Designing a minibinder against Biomphalaria glutaredoxin-2

The target is mitochondrial glutaredoxin-2 from Biomphalaria.

Target sequence: MDNCIDIFPDELRAMGDYDKEASAPPVSKEHEFVDNLVKNNRVVVFSKSQCPHCDDSKTLLSNMGVNYKAVELDQLQEGSQVQNFLGQITNARTVPRIFIDGQCVGGNSDLKTLNSTGVLKELLKDMN

Starting binder: QNNSEEERRQRREALAIVLKLYGRLARRARRLARRGLRNSYAYKQTIKFMRKLRRIAKKIIRKLQQ

Backbone model:
């Protein structure tokens, strides 16, 4: 029984080896804001109001009938702090930053690739 | 015809993207576990998403083996 799933990293197996007693660190205001957004919305687009790539992403999602939450960072009082936090956790400060089921899948080019390969449809198949 | 070759190319590209995303999420899950956050919403959702990616990868691999 040879299974290509074995080529996935085994990092999950190793994670239990180190820090079982470590307490949870305090979370920043921006961290809590993002967590609450992705808890309450399956698809979140961190965006800016004048951003062609953000518009492309929103159009792609709308054409698929996806109900997404757009967060316009340029209209948010703490928007730059949220953007900095997104940069820290996703390694990119650019917009759009797109989350599905709490996980960053990338920006506009990543979303287009997920769509063209059919993976995006599979990720969204169980949207309940 | 050429549809079969294009379908295989698309499946390989899809598999590559799934594996790339799985690897990134595995590193995220590792960081959360090291910080004692195995009971957190973030950790549980990361693991759930990784399971979905594994199911998608298995589908793609099965079709490539046809």
């Amino acid at each position: 029984m040879d299974n290509c799933i074995d080529i996935f990293p085994d990092e999950l197996r190793a994670m239990g080896d180190y820090d079982k007693e470590a307490s949870a660190p305090p979370v920043s205001k921006e961290h809590e804001f993002v967590d609450n957004l992705v808890k309450n919305n399956r698809v979140v687009v961190f965006s800016k109001s004048q951003c062609p790539h953000c518009d492309d992403s929103k159009t792609l999602l709308s054409n698929m009938g996806v109900n997404y939450k757009a967060v316009e960072l340029d209209q948010l009082q703490e928007g730059s702090q949220v953007q900095n936090f997104l940069g820290q956790i996703t390694n990119a400060r650019t917009v759009p930053r797109i989350f599905i089921d709490g996980q960053c899948v990338g920006g506009n080019s990543d979303l287009k690739t997920l769509n063209s390969t059919g993976v995006l449809k599979e990720l969204l198949k169980d949207m309940n | 015809q050429n549809n079969s070759e294009e379908e295989r190319r698309q499946r390989r590209e899809a598999l590559a993207i799934v594996l790339k995303l799985y690897g990134r999420l595995a590193r995220r899950a590792r960081r959360l576990a090291r910080r004692g956050l195995r009971n957190s919403y973030a950790y549980k959702q990361t693991i759930k998403f990784m399971r979905k990616l594994r199911r998608i990868a298995k589908k793609i691999i099965r079709k490539l083996q046809q």

All structures and outcomes here are computed predictions, and none has been confirmed by experiment.

What does I17Q/R27K/K52Y do to the starting binder? Computed binding goes down sharply. Binder Q17 loses isoleucine's contact with target L114, while Y52 trades a salt bridge to target D101 and contacts with L123 for packing against D126. Binder position 27 stays unengaged, so the other mutations are likelier causes.

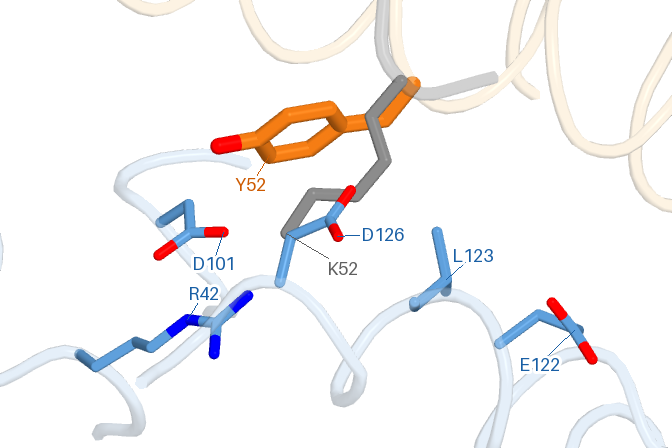
K52Y near target R42, D101, E122, L123 and D126, with the old side chain gray, the new one orange and target residues blue. Throughout, dashed lines are the polar contacts of just the one model drawn; the text counts only contacts that most of the models share.

How does V18I/L25Y/Y41E fare? It ranks far lower. Binder I18 adds contact with target L123 and Y25 hydrogen-bonds to target Q103, but E41 loses tyrosine's contact with target K39. The binder also moves, and no single cause stands out.

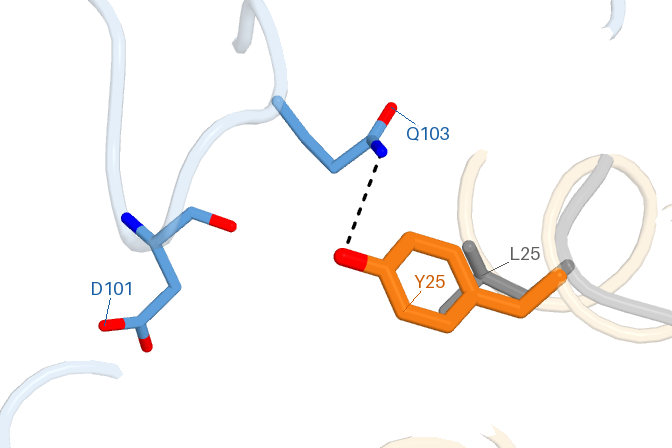
L25Y beside target D101 and Q103.

What follows from R27W/K59I? The pair is predicted to weaken binding. Binder W27 finds no partner, and I59 cannot keep lysine's salt bridge to target E122, a plausible reason for the decline.

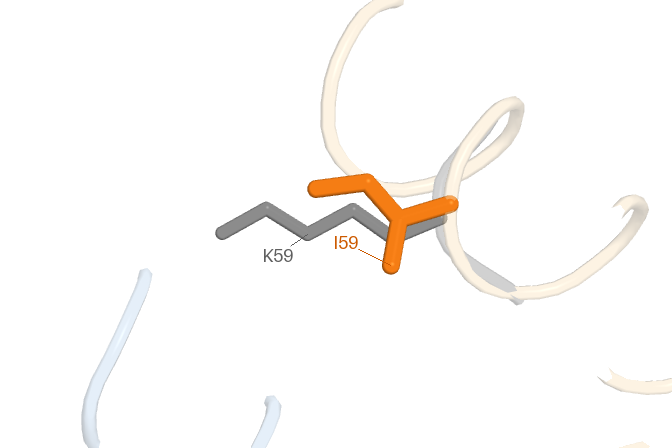
K59I, with no target residue close enough to show.

Where does M50F/A57V rank? It ranks lower. Binder F50 reaches target F8, V57 stays off the interface, and salt bridges form elsewhere as the binder resettles. These gains do not explain the drop.

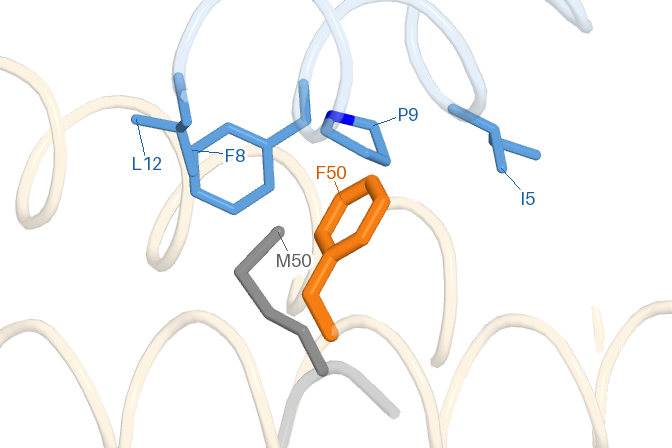
M50F near target I5, F8, P9 and L12.

What happens with Y22V/T46H? This variant is predicted to bind worse. Binder H46 keeps threonine's hydrogen bond to target Q103 and adds packing, while position 22 has no lasting contact either way. The contacts leave the cause unclear.

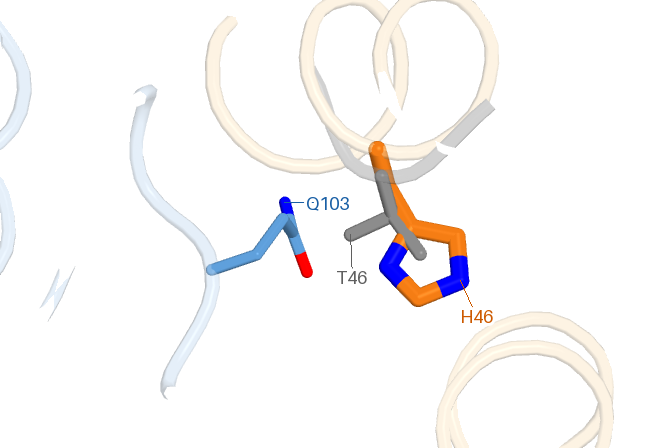
T46H beside target Q103.

How does A29I/K59F compare? It ranks far lower. Binder position 29 remains unengaged, and F59 gives up the salt bridge to target E122. Both hydrophobic replacements of binder K59 accompany declines, suggesting that its charge matters, though neither is tested alone.

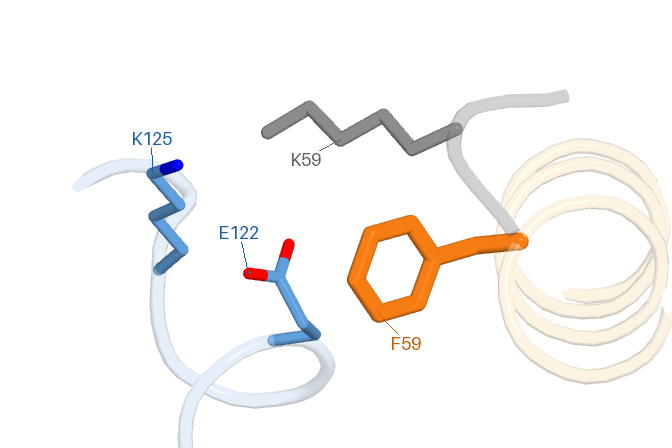
K59F near target E122 and K125.

What is the effect of K20R/R31M/Q45R? It is predicted to strengthen binding, and this variant becomes the parent sequence. At previously unengaged binder positions, R20 grazes target V105 and M31 rests against target E11. Binder R45 lightly contacts target D101 and M127, where glutamine brushed D101 and Q103. The binder also repositions, bringing its I56 against target V119, so the gain may reflect overall fit.

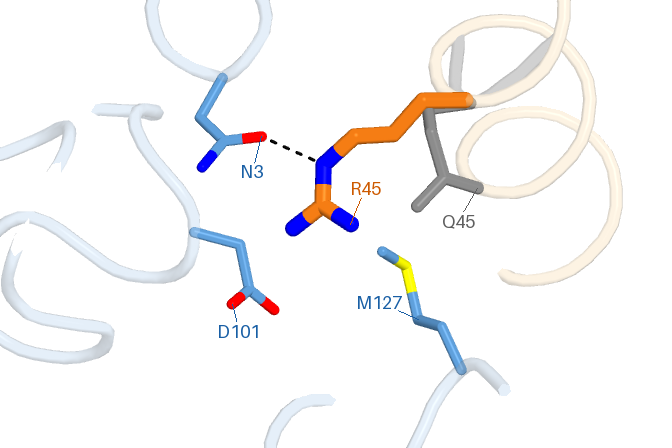
Q45R near target N3, D101 and M127.

What does I17K/R28N do to this parent sequence? Computed binding falls steeply. Binder K17 forms a salt bridge with target D110 but leaves target L114, and N28 loses arginine's salt bridge to target E11. A new charge pair may be poor compensation for hydrophobic packing.

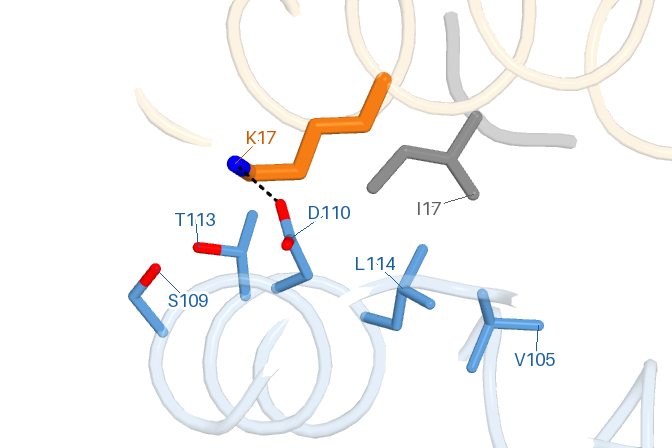
I17K among target V105, S109, D110, T113 and L114.

How does R11L/R28K turn out? It ranks about the same and is not kept. Binder L11 sits more firmly against target T117 than arginine does, while K28 exchanges the salt bridge to target E11 for a glancing contact with Q103. Gains and losses may cancel.

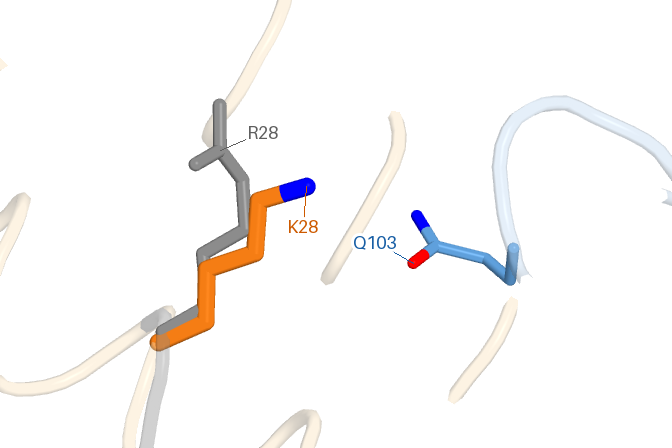
R28K beside target Q103.

What about I17K/K48R? It is predicted to bind far worse. Binder position 48 stays marginal, near target N128, while K17 again pairs with target D110 and loses L114. The repetition points to a need for a hydrophobic side chain at binder position 17.

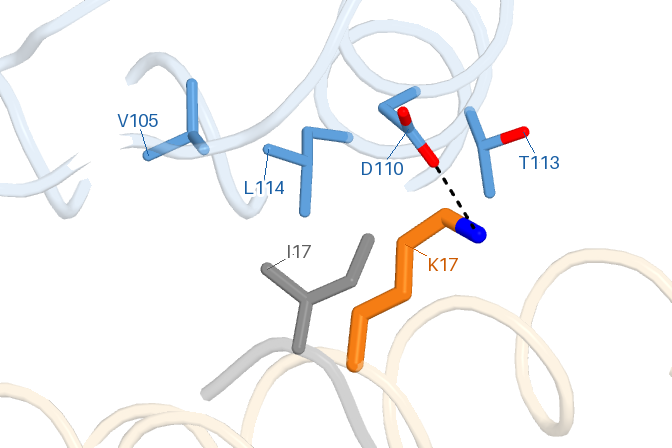
I17K near target V105, D110, T113 and L114.

What comes of the reversions R20K/M31R? Computed binding goes down. Binder positions 20 and 31 lose their respective contacts with target V105 and E11, and binder I17 slips off target D110 and L114. Q45R alone therefore does not match the parent sequence.

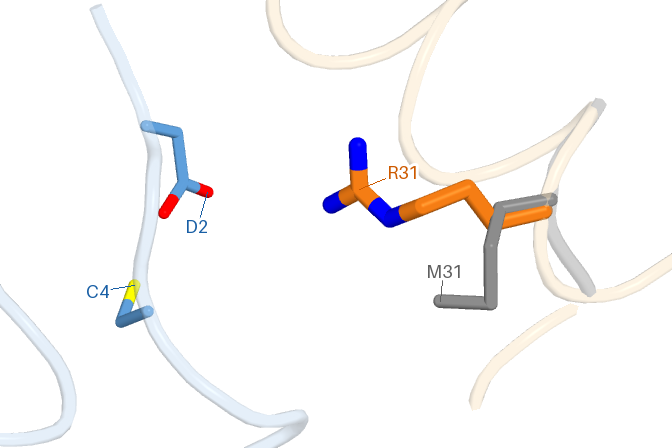
M31R near target D2 and C4.

Where does R11L/R28K/M31R land? Computed binding is about level, and the parent sequence stays. Binder L11 leans on target T117, K28 hydrogen-bonds to target Q103, and positions 28 and 31 both let go of target E11. Since R11L/R28K fares similarly with or without M31R, binder R20 probably matters more than M31.

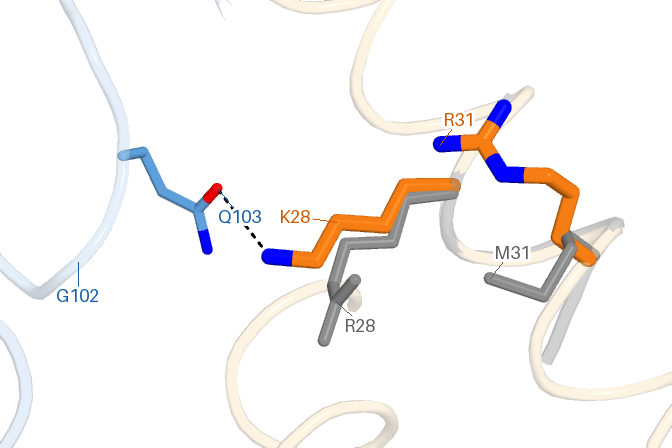
R28K and M31R near target G102 and Q103.

How does R28F/F49L perform? It ranks higher and becomes the parent sequence. Binder F28 gives up the salt bridge to target E11, while the smaller L49 keeps contact with target D101 and M127 but leaves Q103. Binder R45 gains a hydrogen bond to the backbone of target D101. Leucine may let the helix settle better, but the contacts do not clearly explain the gain, and neither mutation is isolated.

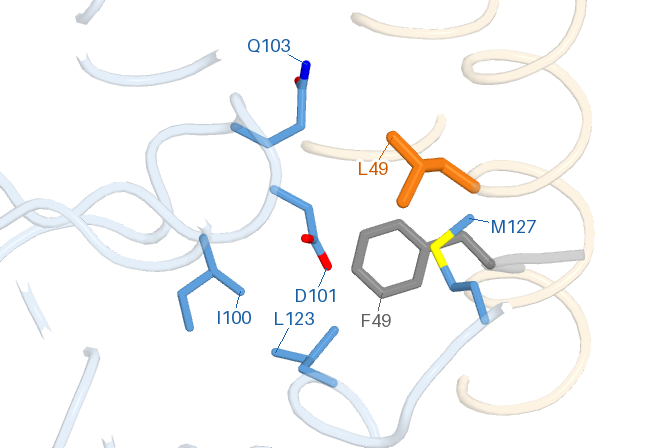
F49L among target I100, D101, Q103, L123 and M127.

What does Q10Y/R30Y bring? Predicted binding hardly changes, and the variant is set aside. Binder Y10 replaces a hydrogen bond to target S116 with faint contacts to T113, S116 and T117, while binder position 30 stays unengaged. That hydrogen bond appears dispensable.

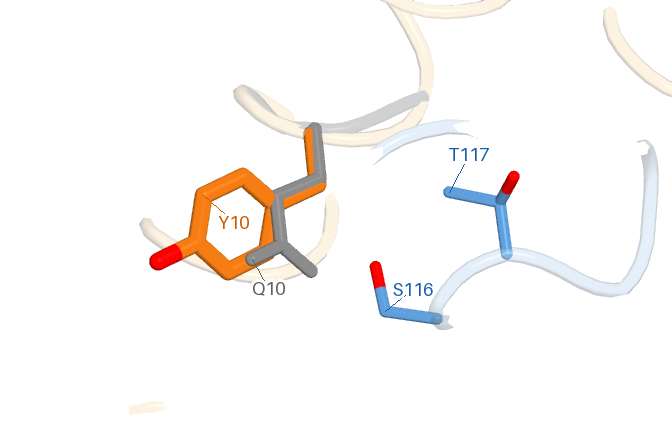
Q10Y beside target S116 and T117.

How does Q10E/L25A/Y41F rank? It is roughly even with the parent sequence, which is retained. Binder E10 preserves the hydrogen bond to target S116, A25 still meets target Q103, and F41 picks up target K39. These binder positions seem tolerant of such mutations.

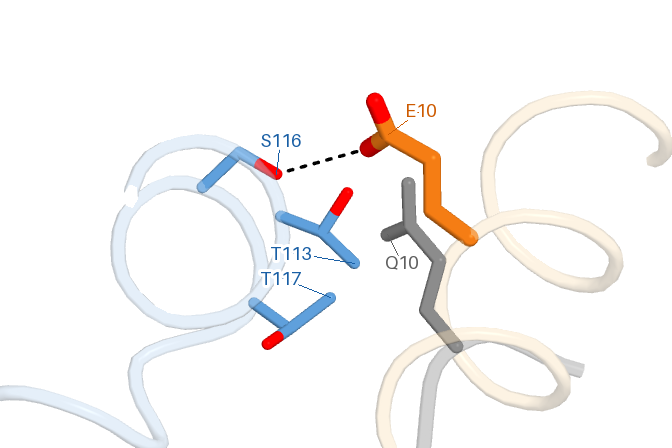
Q10E near target T113, S116 and T117.

What results from L21F/R35I/K52R? It is predicted to bind far worse, and its placement is too uncertain to assign contacts. In the parent sequence, binder L21 skims target Q103 to V105, R35 grazes target E21, and K52 hydrogen-bonds to the target backbone at E122, L123 and K125. Larger side chains at binder position 21 or 52 might disturb this fit.

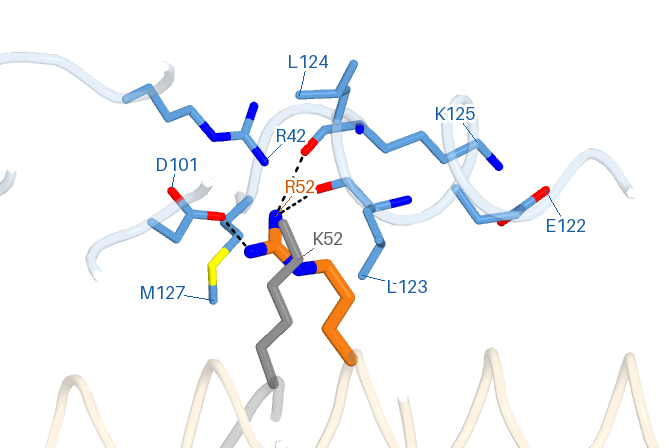
K52R near target R42, D101, E122 to K125, and M127.

The best design overall carries K20R/R28F/R31M/Q45R/F49L. It ranks far higher than the starting binder, and its interface is predicted with confidence.

Final binder: QNNSEEERRQRREALAIVLRLYGRLARFARMLARRGLRNSYAYKRTIKLMRKLRRIAKKIIRKLQQ

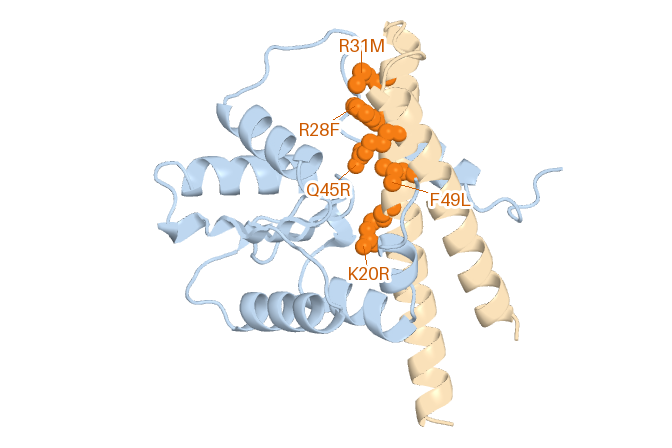
The final complex, with the target pale blue, the binder pale orange and side chains that differ from the start as orange spheres.

On the binder's first helix, the predictions favor hydrophobic I17 against target L114 and D110, and probably arginine at position 20. Binder E13 and A14 meet target T113 and T117, and binder R24 bonds to the backbone of target I89, though these positions are never varied. Binder positions 10, 11 and 31 appear more forgiving.

On the second helix, the predictions favor lysine at 52 for hydrogen bonds to the target backbone around L123, and lysine at 59 to pair with target E122. Binder I56 and I60 supply hydrophobic contact with target V119, and R45 bonds to the backbone of target D101. Binder L49, favored together with F28, lies against target D101 and M127.

The predictions disfavor variants with polar or charged residues at binder position 17, hydrophobic residues at 59, or bulkier replacements at 52, although each of these comes with other mutations. Extra contacts alone are no assurance of better computed binding.